Researcher: The target is a DUF86 domain-containing protein from Leptospira: MFAEFLFYCKELEKFIYQNQIQEFEENSQDAFFAEQFLEMIHKESLKIPASEKAKYPKVPWKKIDSFWQEDLARAYEYIDRRALYSICAHEIPRIIKEWK

The starting binder is a nanobody: QVQLVESGGGMVQPGGSLRLSCAASGFTFSDYFMSWVRRAPGKGPEWVSTIGISRGRASYADSVKGRFTISRDNAKNTLYLQMNSLKPEDTALYYCARGRIPTYSFESDHWGQGTQVTVSS

How does it sit on the target?

Modeller: Every structure and outcome here is a model's prediction, not a measurement. Numbering runs sequentially along each chain, without an antibody scheme.

The nanobody covers a helical surface. Its CDR3 loop lies against target Phe7, Tyr8, Phe33 and Phe37, while CDR2 covers target Phe32 and reaches nearby acidic residues. CDR1 meets target Gln36 and Met40, and the framework touches target Gln29 and Phe33.

Researcher: In the first round, does R55G in CDR2 with Y104K in CDR3 enhance binding?

Modeller: Yes, it is predicted to enhance binding, and this design becomes the reference. Binder Arg55 gives up its salt bridge to target Asp71, and neighbouring Ser54 its hydrogen bond to target Glu39. Lys104 keeps the tyrosine's contact with target Phe33 and hydrogen-bonds to Gln29, but leaves Phe15 and Asp30. These are mostly losses, so they don't explain the gain.

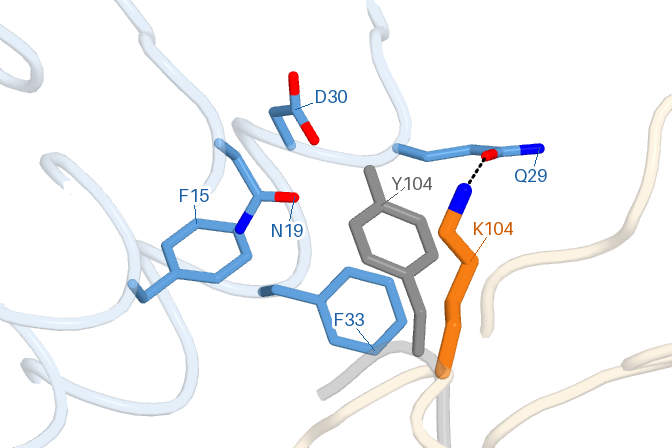
Y104K beside target Phe15, Gln29, Asp30 and Phe33, with the old side chain gray, the new one orange and target residues blue. Dashes in these pictures mark polar contacts in a single prediction; the description keeps to bonds found in a majority of the models.

Researcher: How does a variant with R57H and A58W, both in CDR2, compare with that reference?

Modeller: It is predicted to bind far more weakly. Binder Arg57 rests on target Phe32 and pairs with Glu35, while binder Ala58 only grazes that phenylalanine. The variant has no reliable pose, so lost charge and added bulk are only possible causes.

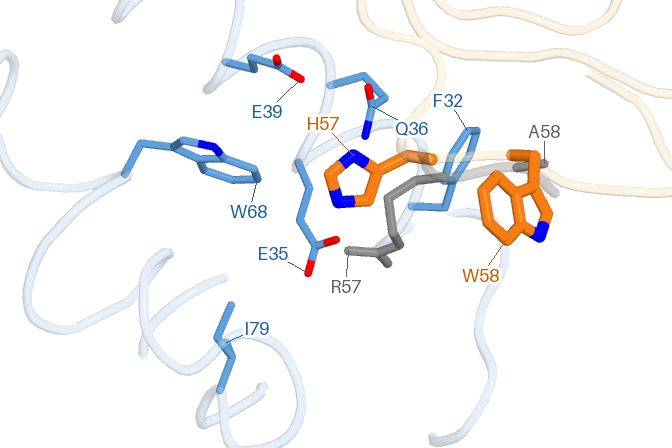
R57H and A58W near target Phe32, Glu35, Gln36 and Glu39.

Researcher: What do G52K in CDR2 and T103N in CDR3 do to the strength of the complex?

Modeller: They weaken it greatly in the prediction. Both original residues hardly touch the target. Lys52 adds salt bridges to target Glu35 and Glu39, and Asn103 meets target Phe15, Phe33 and Phe37. However, binder Thr50, Tyr60 and Ile101 lose contacts, suggesting that the additions disturb the existing fit.

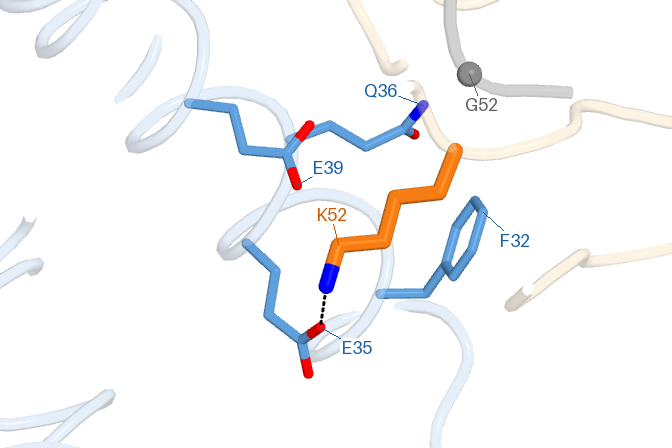
G52K with target Phe32, Glu35, Gln36 and Glu39.

Researcher: Would I53L with S59D, both in CDR2, make a stronger or a weaker candidate?

Modeller: Weaker, the prediction suggests. Leu53 keeps target Met40 and adds Lys43, while Asp59 keeps target Phe32 and adds Gln29. Holding a carboxylate against an aromatic ring may cost more than those contacts return.

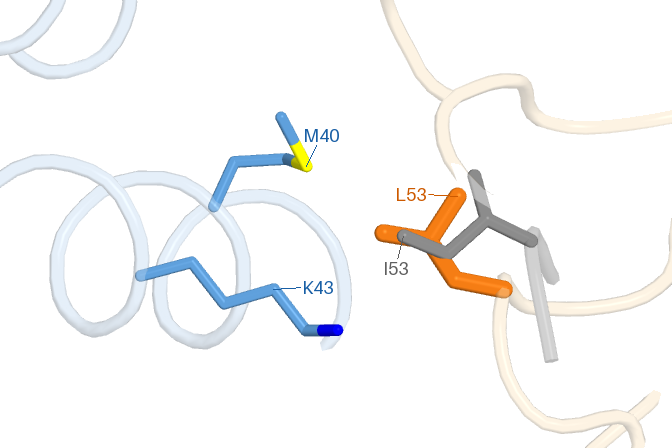
I53L beside target Met40 and Lys43.

Researcher: If R100K and I101P were made in CDR3, would binding suffer?

Modeller: Yes, predicted binding suffers severely, and no dependable pose emerges. Binder Arg100 pairs with target Glu4, lies on Phe7 and makes a backbone hydrogen bond to Tyr8. Binder Ile101 nestles among target Phe7, Tyr8, Glu11 and Phe37. Lysine's different head group or proline's rigid backbone could upset this arrangement.

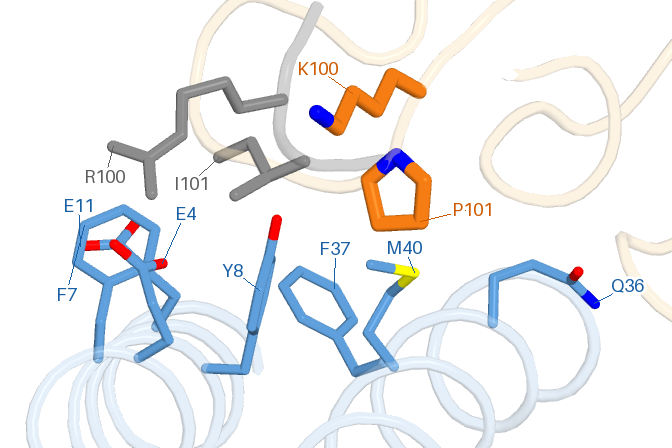
R100K and I101P among target Glu4, Phe7, Tyr8, Glu11 and Phe37.

Researcher: Does R100M with K104E enhance binding?

Modeller: No, it sharply reduces predicted binding. Met100 retains the backbone bond to target Tyr8 but loses Glu4 and Phe7. Glu104 touches target Gln29 and Phe33 without lysine's hydrogen bond. Both changes remove positive charge near target acids, Glu4 and Asp30, which plausibly contributes.

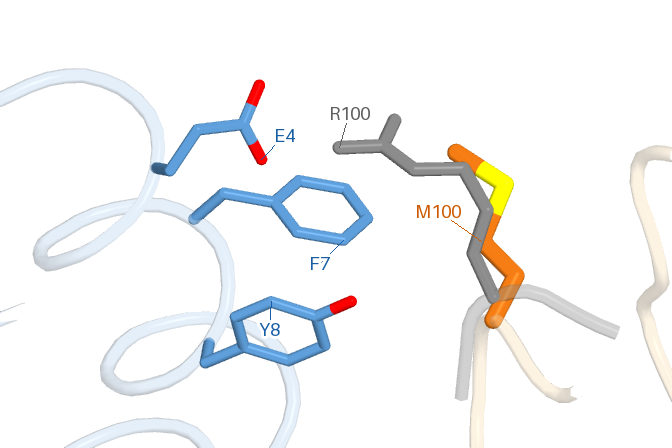
R100M with target Glu4, Phe7 and Tyr8.

Researcher: How does G52A with R100W bind compared with the reference?

Modeller: More weakly, as modelled. Ala52 leans on target Phe32, which glycine only brushes, but Trp100 holds none of arginine's contacts. The pose shifts: CDR1 gains contacts, while binder Ile101 leaves target Phe7 and Tyr8. This suggests that arginine helps anchor CDR3.

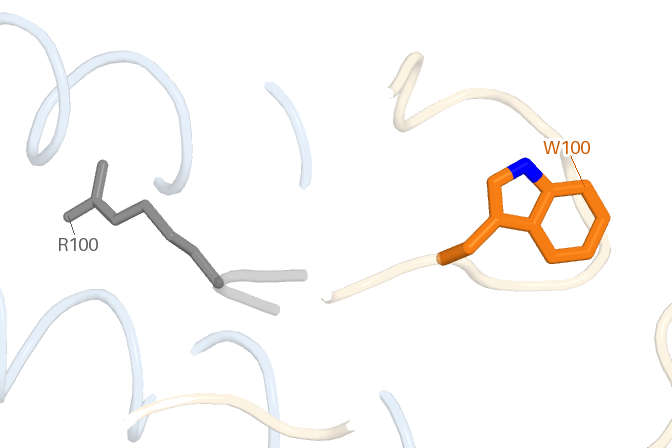
R100W with the old binder laid onto the new pose, and no target residue near enough to draw.

Researcher: What do R100Y and T103W do to the strength of the complex?

Modeller: They are predicted to weaken it greatly. Trp103 reaches target Phe15 and Phe33, more than threonine does, but Tyr100 trades arginine's contacts for a glancing touch on target Phe33. The binder shifts, and its Ile101 again leaves target Phe7 and Tyr8. A new salt bridge from binder Asp31 to target Lys47 apparently cannot compensate.

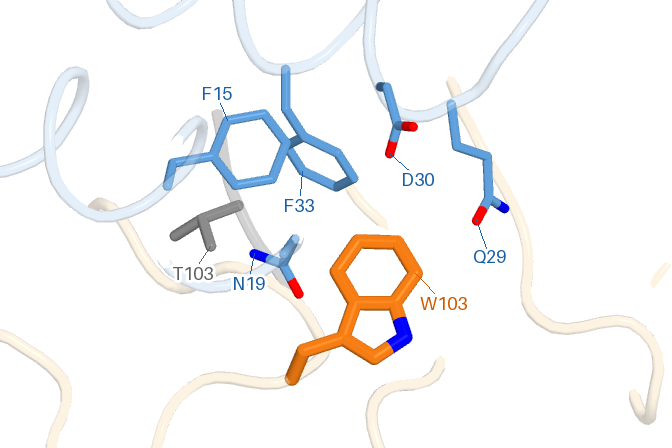
T103W near target Phe15, Gln29 and Phe33, with the old binder laid onto the new pose.

Researcher: Would A58F with R100Y be a stronger or a weaker candidate?

Modeller: Much weaker, by the prediction. Phe58 only skims target Phe32, as alanine does. Tyr100 again loses target Glu4, Phe7 and Tyr8, and in the shifted pose binder Arg57 leaves target Phe32. Each aromatic replacement of Arg100 so far comes with a displaced binder.

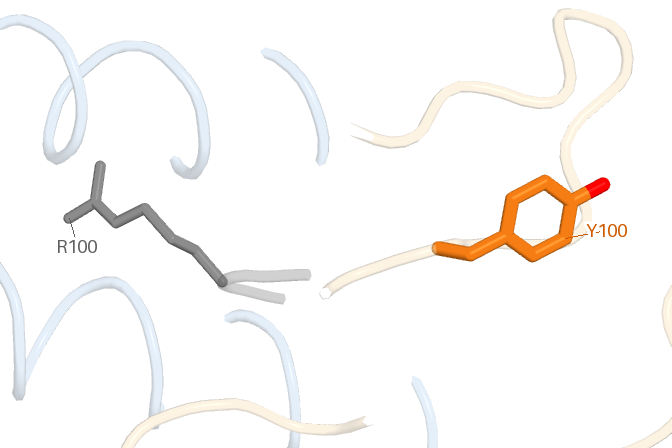
R100Y with the old binder overlaid on the new pose, and no target residue within drawing range.

Researcher: If R57T and K104R were made, would binding suffer?

Modeller: No, it is expected to hold steady, and the reference stays. Thr57 remains on target Phe32, exchanging the Glu35 salt bridge for a hydrogen bond to Gln36. Arg104 keeps lysine's contacts and adds a salt bridge to target Asp30. The changes may each be neutral, or they may cancel.

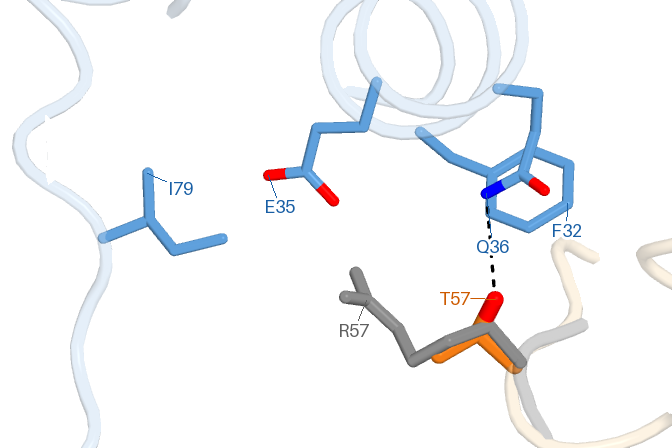
R57T beside target Phe32, Glu35 and Gln36.

Researcher: Does A58T with R100K enhance binding?

Modeller: No, predicted binding falls steeply, and the binder cannot be placed with confidence. Since binder Ala58 makes so little contact, lysine may be failing to reproduce arginine's hold on target Glu4 and Phe7 despite its matching charge. An effect of Thr58 cannot be excluded.

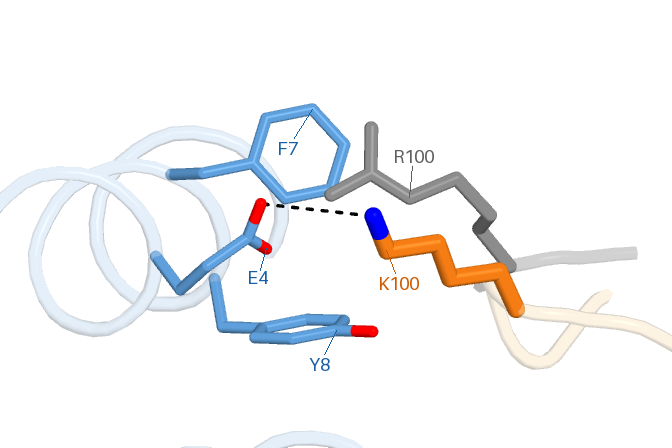
R100K with target Glu4, Phe7 and Tyr8.

Researcher: How does I101F with K104P compare with the reference?

Modeller: It is modelled as binding far more weakly. Phe101 touches the same target residues as isoleucine. Pro104 stays on target Phe33 but loses the Gln29 hydrogen bond, and binder Thr50 slips off target Phe33. The larger ring may fit poorly, or proline may strain the loop.

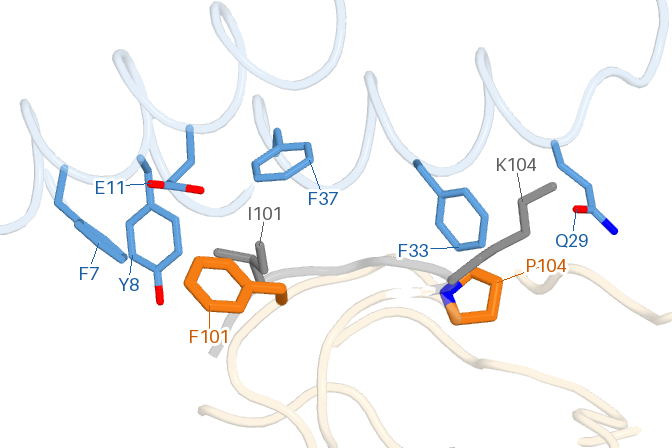
I101F and K104P with target Phe7, Tyr8, Gln29, Phe33 and Phe37.

Researcher: What do T50L and S59V, both in CDR2, do to the strength of the complex?

Modeller: They strengthen it in the prediction, and both carry forward into the new reference. Leu50 keeps target Phe32 but leaves Phe33, whereas Val59 extends serine's contact with target Phe32 to Gln29 and Phe33. Binder Trp47 loses target Gln29. Replacing small hydroxyl side chains with aliphatic ones probably suits this aromatic patch, though neither change can be credited alone.

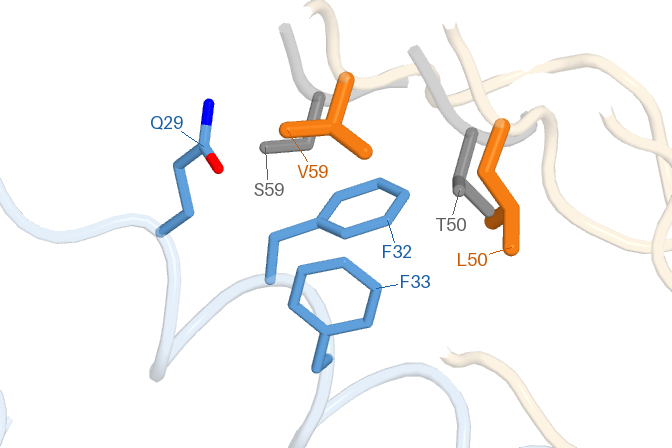
T50L and S59V against target Gln29, Phe32 and Phe33.

Researcher: Would P102Y with K104L, both in CDR3, be a stronger or a weaker candidate?

Modeller: Far weaker, the model suggests. Binder Pro102 sits against target Phe33, Gln36 and Phe37, whereas Tyr102 meets target Phe7 instead. Leu104 loses lysine's contacts and merely brushes target Gln18. The pose shifts, taking binder Phe33 off target Gln36 and Met40, so the compact proline may help seat the binder.

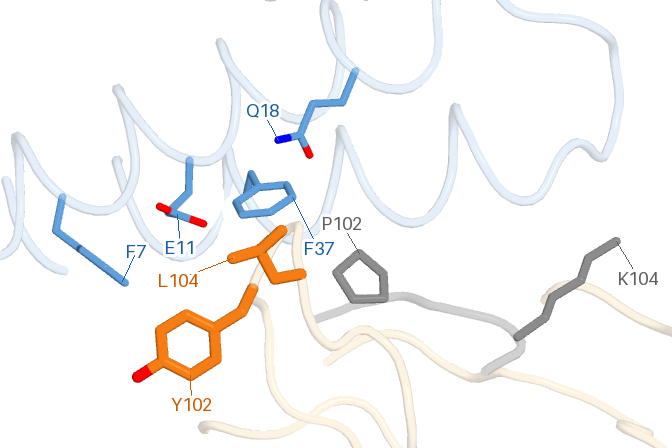
P102Y and K104L near target Phe7, Glu11, Gln18 and Phe37, with the old binder laid onto the new pose.

Researcher: If D31L in CDR1 were made with I101F, would binding suffer?

Modeller: Yes, it is predicted to suffer badly. Leucine cannot make the salt bridge that binder Asp31 forms with target Lys43 in this reference, and Phe101 may crowd isoleucine's site. With no trustworthy pose, neither explanation can be checked.

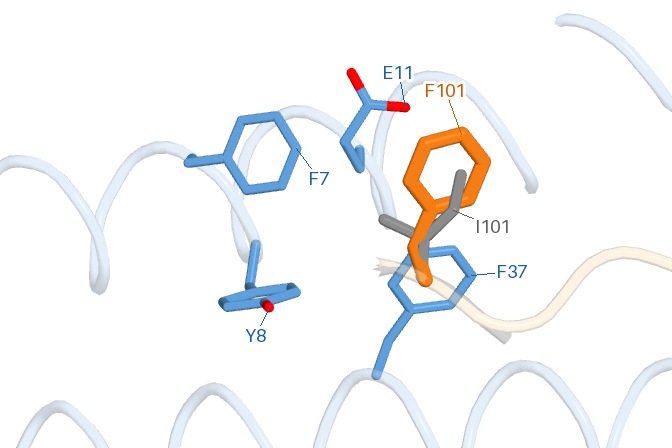
I101F among target Phe7, Tyr8, Glu11 and Phe37.

Researcher: Does F33T in CDR1 with I53T in CDR2 enhance binding?

Modeller: No, it greatly reduces computed binding. Binder Phe33 covers target Gln36 and Met40, while threonine scarcely reaches that glutamine. Thr53 replaces isoleucine's packing against target Glu39, Met40 and Lys43 with hydrogen bonds to the charged pair, and binder Asp31 loses its salt bridge. Uncovering the hydrophobic methionine is a likely cost.

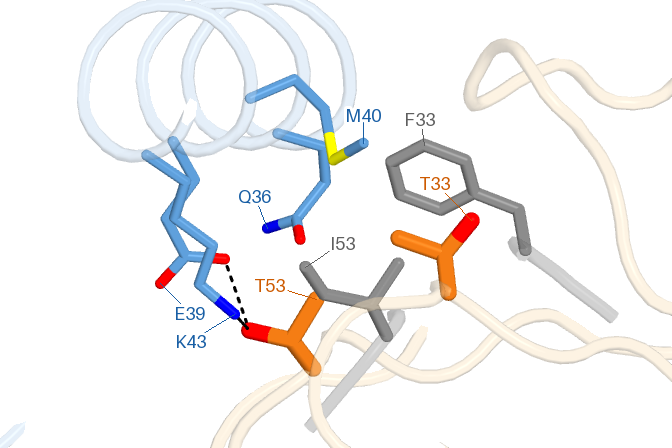
F33T and I53T with target Gln36, Glu39, Met40 and Lys43.

Researcher: How does L50D with G52N bind compared with the reference?

Modeller: Far more weakly, according to the prediction. Asn52 gains packing on target Gln36 and a hydrogen bond to Glu39. Asp50, though, only skirts target Phe32 and Phe33, giving up leucine's packing. Those rings probably offer a charged group little compensation for lost water.

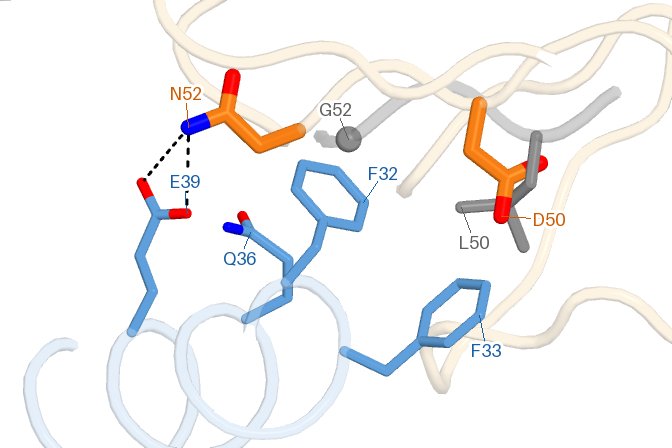
L50D and G52N beside target Phe32, Phe33, Gln36 and Glu39.

Researcher: What do I101F and K104L do to the strength of the complex?

Modeller: They are expected to weaken it greatly. Phe101 loses target Tyr8, and Leu104 keeps target Phe33 but not the bond to Gln29. Binder Ser30 and Ser54 gain hydrogen bonds, which apparently do not offset the CDR3 losses.

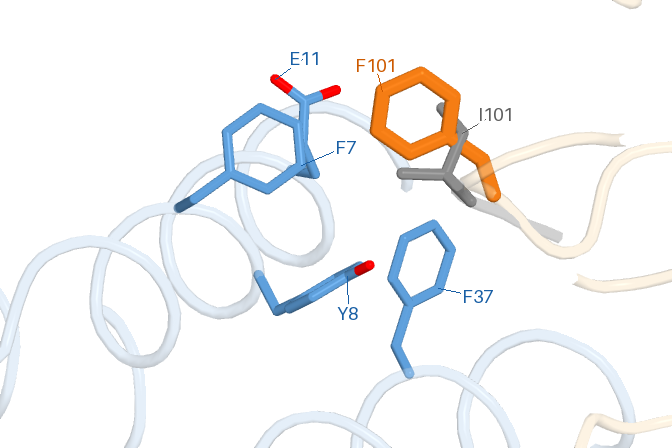
I101F with target Phe7, Tyr8, Glu11 and Phe37.

Researcher: Would A58F with V59F be a stronger or a weaker candidate?

Modeller: Much weaker, as modelled. Phe58 still hardly reaches target Phe32. Phe59 keeps target Gln29 and Phe32 but loses Phe33, and binder Lys104 loses its hydrogen bond to target Gln29. The rings may be too bulky to settle here.

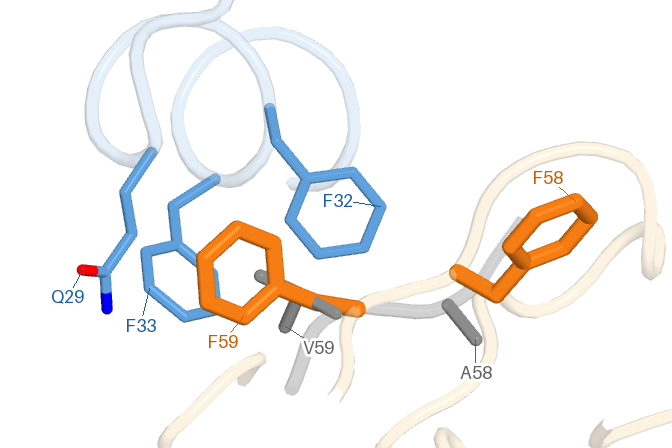
A58F and V59F near target Gln29, Phe32 and Phe33.

Researcher: Which design comes out best overall?

Modeller: The one carrying T50L, R55G, S59V and Y104K, which has a confidently modelled interface and is predicted to bind far better than the start: QVQLVESGGGMVQPGGSLRLSCAASGFTFSDYFMSWVRRAPGKGPEWVSLIGISGGRAVYADSVKGRFTISRDNAKNTLYLQMNSLKPEDTALYYCARGRIPTKSFESDHWGQGTQVTVSS

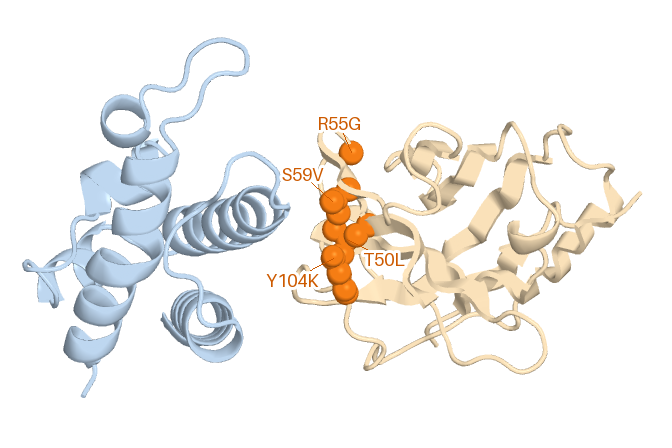
The whole final complex, with the target pale blue, the binder pale orange and side chains that differ from the start as orange spheres.

Researcher: What does this target want from a binder?

Modeller: The changes come in pairs, so preferences at single positions are inferences. In CDR3, the predictions favor Arg100 against target Glu4, Phe7 and Tyr8, followed by aliphatic Ile101 and compact Pro102 around target Phe37. They favor a positive hydrogen-bond donor at binder position 104, lysine or possibly arginine, beside target Gln29.

In CDR2, they favor modest aliphatic side chains, Leu50 and Val59, over the target's Phe32 and Phe33 patch. Binder Arg57 pairs with target Glu35, although threonine is tolerated there alongside Arg104, and the salt bridge from binder Arg55 appears dispensable. Target Met40 is best covered by the binder's hydrophobic Phe33 and Ile53, with binder Asp31 pairing with target Lys43.

The predictions argue against replacing binder Arg100, even with lysine, enlarging Gly52, Ala58 or Thr103, putting acids at 50, 59 or 104, and putting aromatic rings at 59, 101 or 102. Added contacts are not favored when they come at the expense of CDR3's hold on the target's aromatic residues.